# Changing a nanobody against signal recognition particle 19 kDa protein

The target, signal recognition particle 19 kDa protein from a Candidatus Bathyarchaeota archaeon: MADRVLKRPGKALIWPVNIDLTKTAGQGRKIRRELCVATPKLQEISRAAESLGLEYEVHKDASRPNSWWDKTGYIIVDKRHNSKRKILEMLASEIKRLRSA

The starting nanobody, numbered sequentially along the chain: QVQLVESGGGSVQAGGSLRLSCAASGNVSSLRIMGWFRQGPGKEREGVASIIPSYDFVYYTDSVKGRFTISQDNAKNTIYLQMNSLKPEDTAMYFCAGAKKITRRPLRVRSYDYWGRGTQVTVSS

Here is the predicted structure of the unmutated complex.
Amino acid sequence: MADRVLKRPGKALIWPVNIDLTKTAGQGRKIRRELCVATPKLQEISRAAESLGLEYEVHKDASRPNSWWDKTGYIIVDKRHNSKRKILEMLASEIKRLRSA
Amino acid sequence: QVQLVESGGGSVQAGGSLRLSCAASGNVSSLRIMGWFRQGPGKEREGVASIIPSYDFVYYTDSVKGRFTISQDNAKNTIYLQMNSLKPEDTAMYFCAGAKKITRRPLRVRSYDYWGRGTQVTVSS
């Protein structure tokens, strides 16, 4: 039986701070610093999602509640059968690949 | 430039298991995504599972979720499909596919550039 669709079923909210090596975990970084990228831009994250064939939506100019003054935006990504942590690591790695292209 | 060779097909009773292998050779560094497709009697070829090898990121069609597992051995340029709890509906020719570019439709036939010749899986009741 298919489960009833939740507000964001199988999706993950990705903020630039989540993969930013210049930020602390308390500031919102969600993966190890060595797996992160320096100062990732929203456009870089969305471009990485596109390059990886992920289903995503871009939400510009939004801010995190505890950082309301910093309107970085975010993307919503369809996780498929993967964890949010894997998606974050994959996006960060793809940004690195695209930056060196 | 890329050759894909499937193996591991055969006949099994319902509830059984099989493990398919697909070895890639040639210009394998150009492949960004690989996957398994199947074509049952009188049916169109459909996506089963795919994997982005560099990130071990996987996709499954709903009908095989929880029963099939796609995996890889990068040292051997090989992907696998572990098929458990097999049903007669899983009877099909299974094809390995590869592509140079990842699309948003990783289980669509049109997203793939290279194809193997297939290996037959027959599940009897």

All structures and outcomes here were computed, and no binding was measured.

## The CDR2 backbone and CDR3

The first step, D56P in the nanobody's CDR2, gave a variant predicted to bind less tightly than the starting design. D56 had made a backbone hydrogen bond to target K86, which proline only grazed. Proline lacks an amide hydrogen and restricts the backbone, either of which could explain the lost bond.

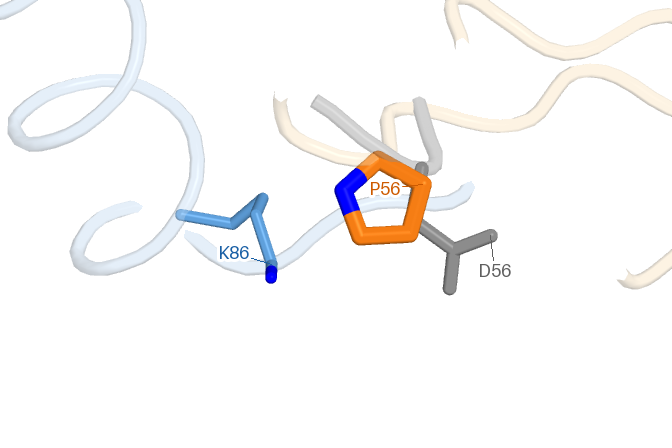
D56P beside target K86, with the old side chain gray, the new one orange and the target blue. Only one of the repeated predictions is pictured each time, with dashes for its possible hydrogen bonds; only those that persist from model to model count as bonds in the text.

In this binder, I102L in CDR3 reduced predicted binding. Both side chains rested against target L52, but binder R32 lost its salt bridge to target E94, and binder R104 its hydrogen bond to target Y56. Moving the side-chain branch may have shifted the surrounding loops.

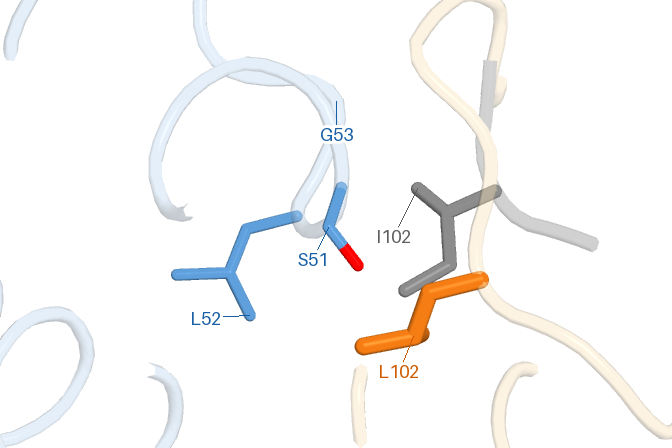
I102L with target S51, L52 and G53.

P106Q, further along CDR3, probably improved binding, going by the prediction, and was kept. Proline had made no lasting contact, whereas glutamine hydrogen-bonded to target R80, as did the backbone of binder R104. Binder F57 lost contact with target K86, and R104 its bond to target Y56. Removing the rigid proline may have let the loop settle differently.

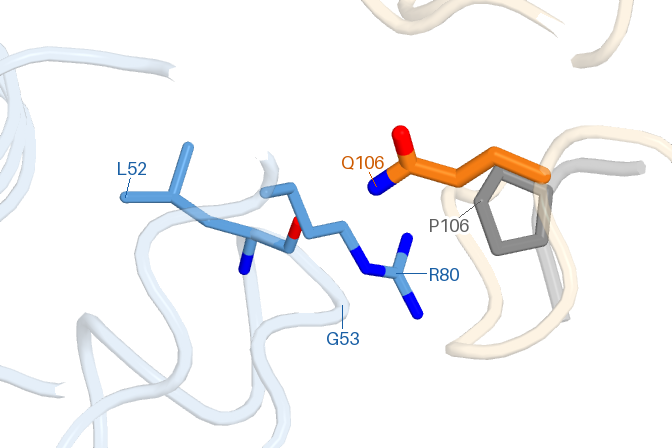
P106Q with target L52, G53 and R80.

## CDR2 and the surface around target M90

The paired CDR2 changes S54K and V58T seemed to help predicted binding, and both were carried forward. K54 brushed target S93, where serine had made no stable contact. V58's backbone hydrogen bond to target N82 gave way to glancing contacts with R80 and N82, and binder Y55 switched its hydrogen bond from target E94 to S93. Neither change can be credited separately.

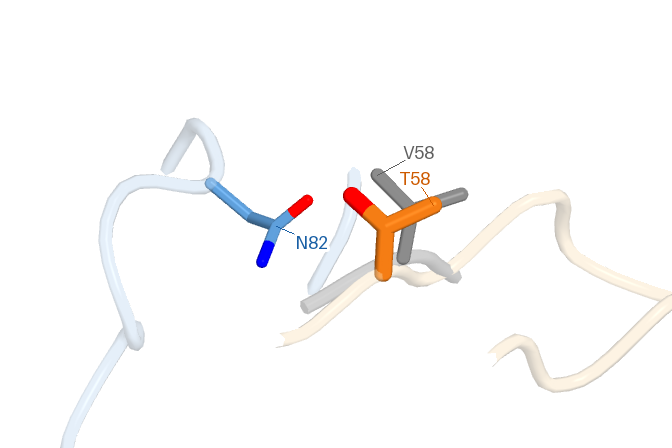
V58T beside target N82.

Taken together, Y55F and K101E gave a variant expected to bind about as tightly as the best design so far, and were not kept. Phenylalanine still lay against target M90 and S93, but lost tyrosine's contact with L52 and its hydrogen bond to S93. Binder position 101, in CDR3, stayed clear of the target with either charge. The tyrosine hydroxyl looked dispensable, unless the two changes offset each other.

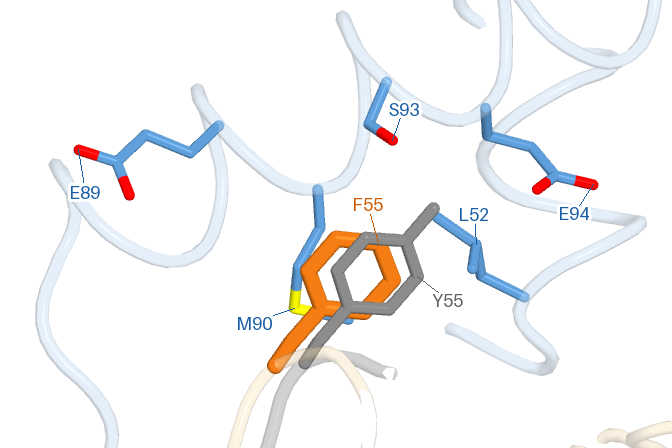
Y55F with target L52, E89, M90, S93 and E94.

T58A left predicted binding about where it was, so threonine stayed. Both residues only skimmed target R80 and N82, suggesting that this side chain contributed little at this stage.

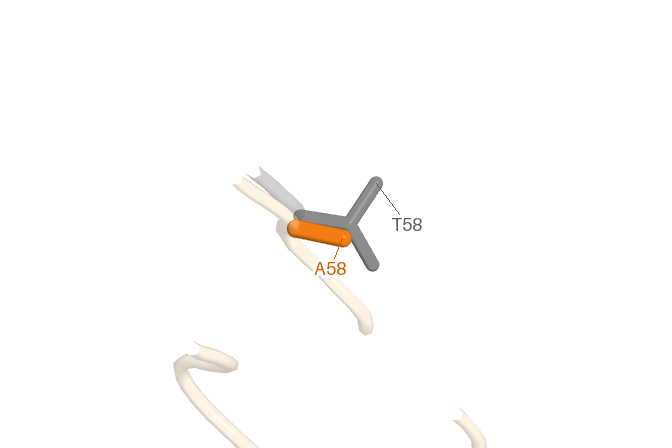
T58A, with no target residue near enough to be drawn.

Y55K with R104Y probably impaired binding severely, as the variant could not be placed on the target with confidence. Binder Y55 had covered target L52, M90 and S93. Binder R104 had formed salt bridges with target E50 and E55 and leaned against G53 and Y56. The pair removed both an aromatic ring from a largely nonpolar patch and a positive charge from an acidic one, so the blame could not be divided.

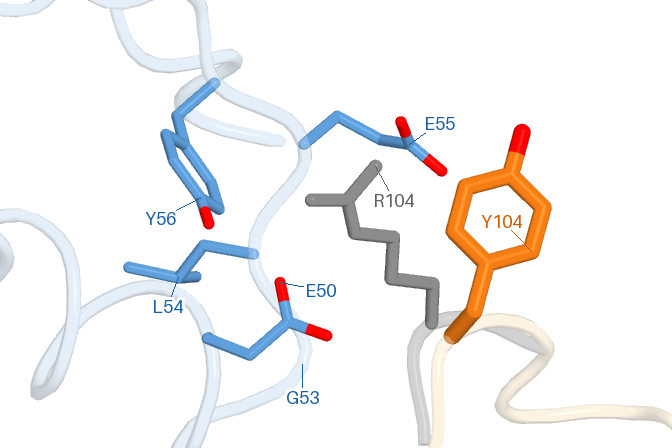
R104Y, with the variant laid onto the earlier design's pose, near target E50, G53, L54, E55 and Y56.

Y55T seemed to hurt predicted binding badly, again leaving no reliable model of the complex. Threonine has a hydroxyl but is probably too short to span target L52, M90 and S93. Together with the tolerated phenylalanine, this pointed to the ring as the important part.

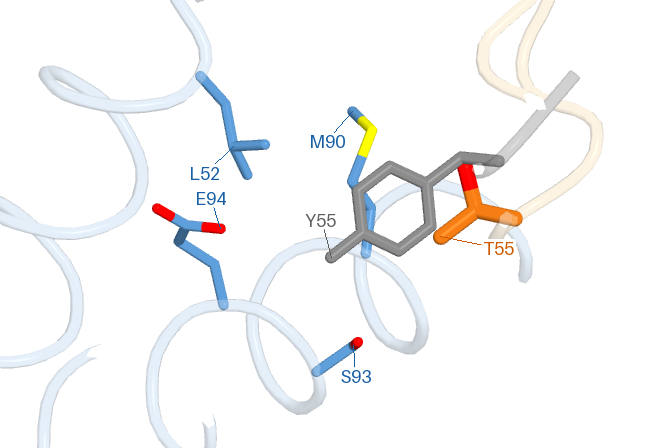
Y55T with target L52, M90, S93 and E94.

Taken alone, F57L gave a variant predicted to bind far less tightly than the best design so far. Binder F57 had nestled among target L54, R80, N82, K86 and M90, and leucine reached only M90. A new backbone hydrogen bond from binder Y55 to target K86 did not compensate. The site apparently needed a broad ring as well as hydrophobicity.

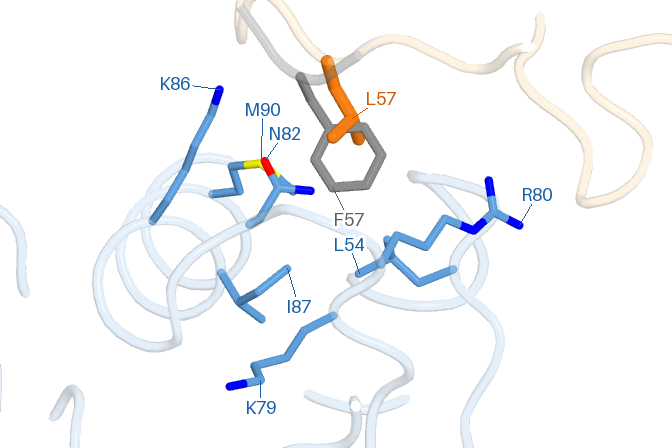
F57L with target L54, K79, R80, N82, K86, I87 and M90.

## CDR3 near target G53 and R80

In this binder, Q106L reduced predicted binding. Glutamine's hydrogen bond to target R80 was replaced by a faint contact with G53, and binder R104 no longer lay against target E55 and Y56. A bulky nonpolar side chain may have suited this polar spot poorly.

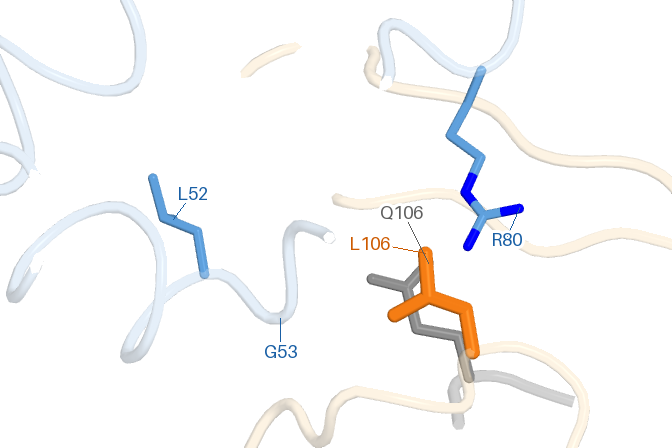
Q106L with target L52, G53 and R80.

Q106G probably improved binding, according to the modelling, and was kept. Glycine gave up the bond to target R80 and made no lasting contact itself, but the interface rearranged. Binder T58 gained a hydrogen bond to target H81, and binder Y59 gained hydrogen bonds to the backbone of target L52 and G53. Binder F57 and Y59 moved off R80, and R104 lost its salt bridge to target E50. Since glycine outdid glutamine, which outdid proline and leucine, room and flexibility here likely mattered more than a direct bond.

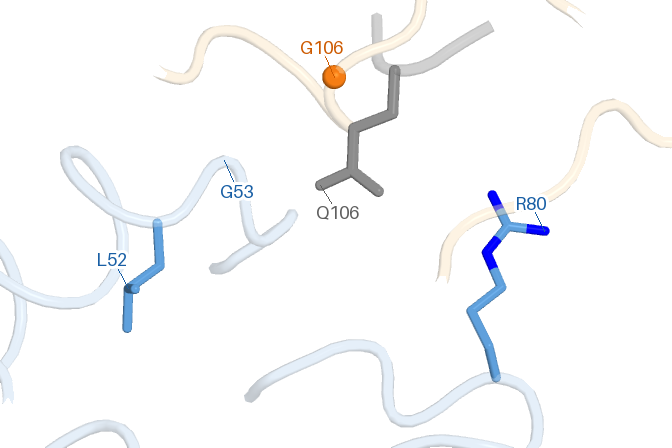
Q106G with target L52, G53 and R80.

## CDR2 and the target's L52 to L54 stretch

F57L combined with R105I seemed to hurt predicted binding greatly, and no dependable binding position emerged. Binder F57 had touched target L54, N82, K86, I87 and M90. Binder R105, in CDR3, had made a backbone-to-backbone hydrogen bond with target G53 and rested against E55, though near the like charge of R80. F57L had already been very costly alone, so this step said little about R105I.

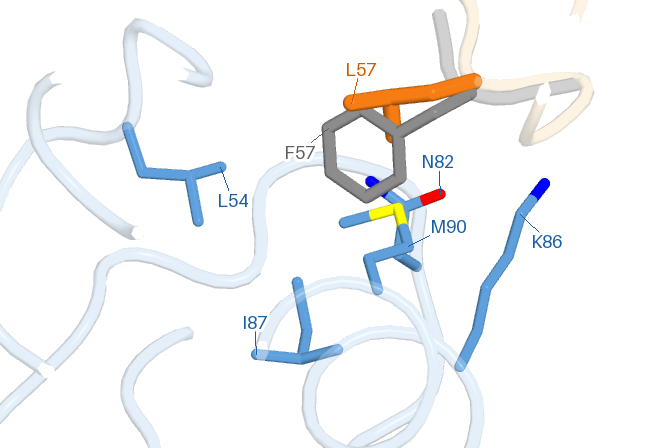
F57L with target L54, N82, K86, I87 and M90.

The Y59N variant was expected to bind less tightly than the best design so far. Binder Y59 had lain against target L54 and hydrogen-bonded to the backbone of L52, G53 and L54. Asparagine touched R80 instead, and was probably too small to cover the same stretch.

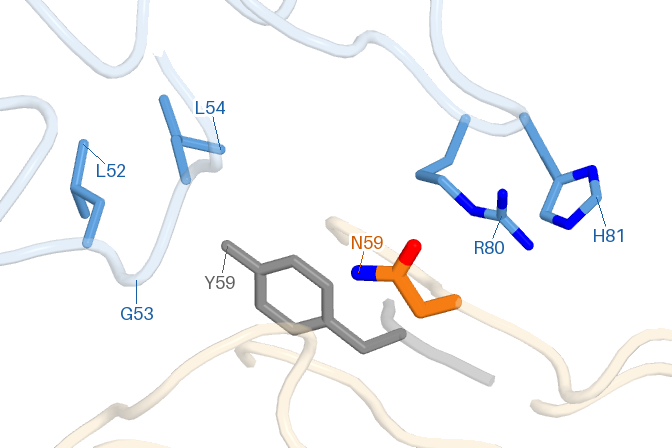
Y59N with target L52, G53, L54, R80 and H81.

In this binder, Y55R sharply reduced predicted binding and left the arrangement of the complex uncertain. Tyrosine had covered target L52, M90 and S93, with hydrogen bonds to S93 and, through its backbone, to K86. Arginine has ample reach, but its charged, flexible side chain was presumably a poor substitute for a ring, even with target E94 nearby.

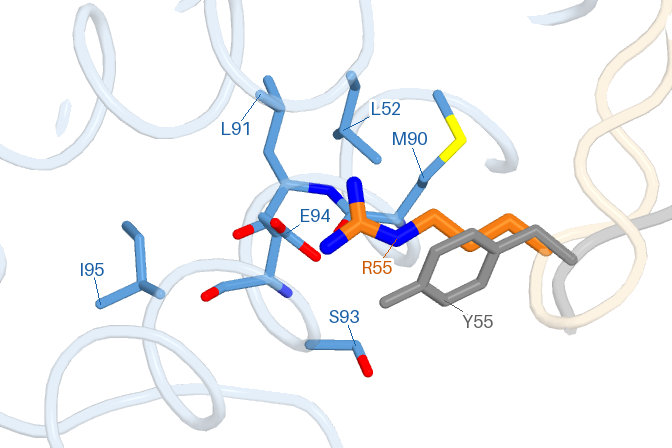
Y55R, with the variant laid onto the earlier design's pose, near target L52, M90, L91, S93, E94 and I95.

Y59W probably made little difference to predicted binding, and tyrosine was retained. Tryptophan lay against target G53 and L54 without tyrosine's hydrogen bonds, while binder D62 lost its salt bridge to target R80. Given the asparagine result, a large aromatic surface seemed able to stand in for those bonds.

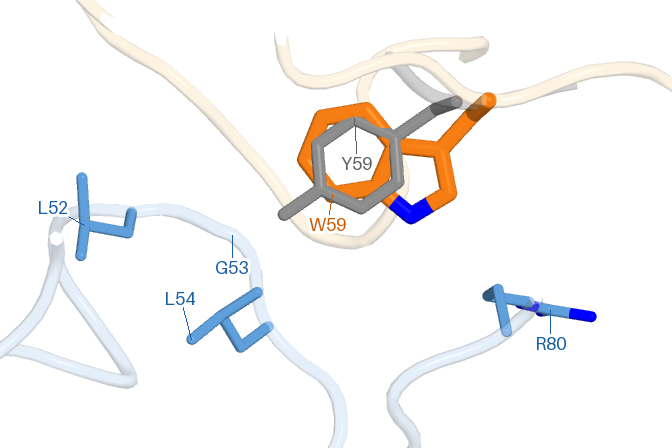
Y59W with target L52, G53, L54 and R80.

## Around target K86 and E94

D56G seemed to hurt predicted binding. Like proline, glycine lost the backbone hydrogen bond to target K86, and binder T58 also lost its bond to target H81. Both a stiffer and a looser residue had now cost the K86 bond, suggesting that aspartate helped hold CDR2 in a suitable shape.

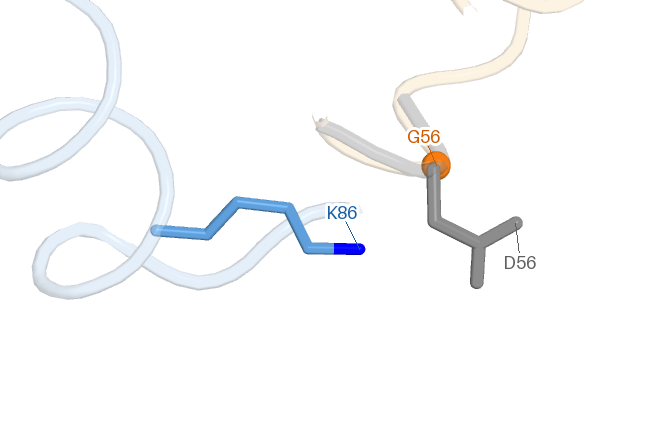
D56G beside target K86.

Taken alone, R32E in CDR1 gave a variant predicted to bind far less tightly than the best design so far. Arginine had formed a salt bridge with target E94 and lain against R97 despite their like charges. Glutamate held on to neither, plausibly because E94 repelled it. Binder T58 and Y60 also lost their contacts with target H81, and a new salt bridge from binder R105 to target E55 did not offset the losses.

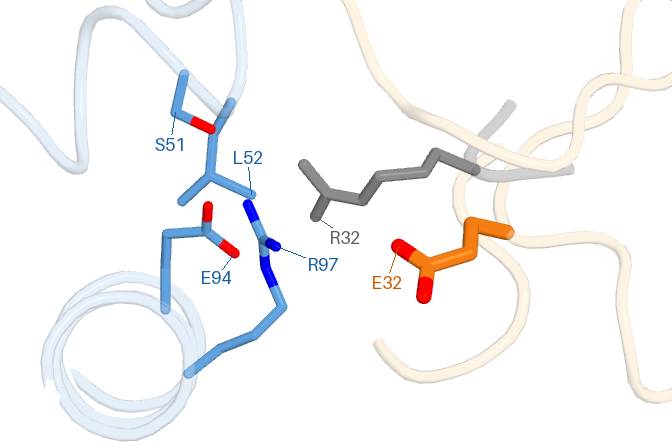
R32E with target S51, L52, E94 and R97.

D56H with F57L greatly reduced predicted binding. Histidine lost the backbone hydrogen bond to target K86, and leucine again touched only M90. Binder T58 lost its bond to target H81, and binder Y59 its bonds to target L52 and L54. F57L could account for the drop, leaving the effect of D56H unresolved.

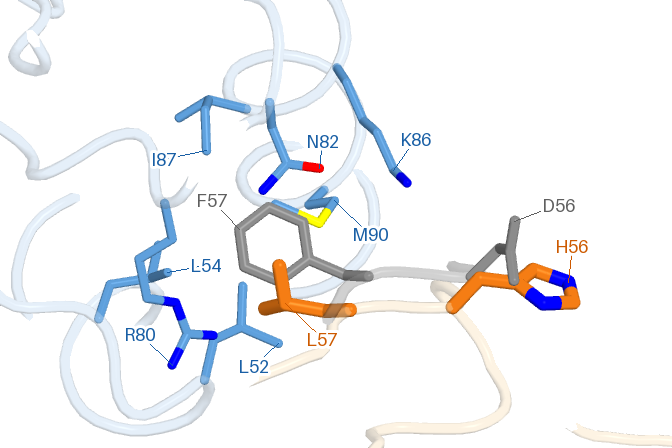
F57L and D56H with target L52, L54, R80, N82, K86, I87 and M90.

## The whole interface

The best design overall carried S54K, V58T and P106G, the last reached by way of glutamine. It was predicted to bind far better than the starting nanobody, with a confidently modelled interface.

Its sequence: QVQLVESGGGSVQAGGSLRLSCAASGNVSSLRIMGWFRQGPGKEREGVASIIPKYDFTYYTDSVKGRFTISQDNAKNTIYLQMNSLKPEDTAMYFCAGAKKITRRGLRVRSYDYWGRGTQVTVSS

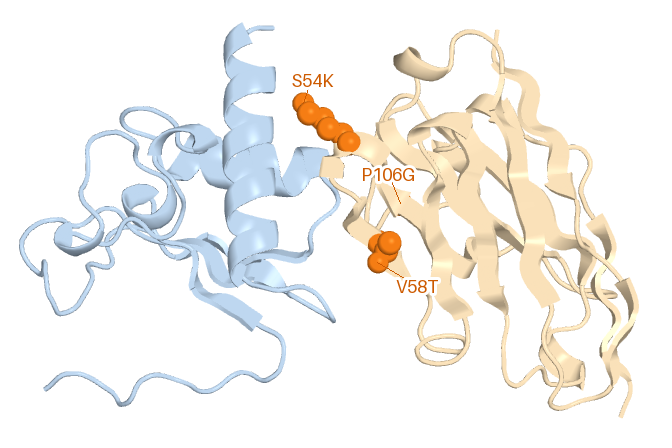
The final complex, with the target pale blue, the binder pale orange and side chains that differ from the start as orange spheres.

The predictions favored an interface built on aromatic residues in CDR2. Binder position 55 needed a ring over target L52, M90 and S93, with tyrosine or apparently phenylalanine serving. Position 57 needed phenylalanine among target L54, N82, K86, I87 and M90. Position 59 accepted tyrosine or tryptophan along target G53 and L54.

Around that core, they favored arginine at binder position 32 facing target E94, aspartate at 56 beside K86, isoleucine at 102 against L52, and glycine at 106. Binder R104 and R105 met target E55, and D62 paired with target R80, but none was changed alone, so their importance remained uncertain.

The predictions argued against replacing the CDR2 rings with smaller or charged side chains, and against reversing the charge at binder position 32. Proline or glycine at 56, leucine at 102, and proline or leucine at 106 were also best avoided.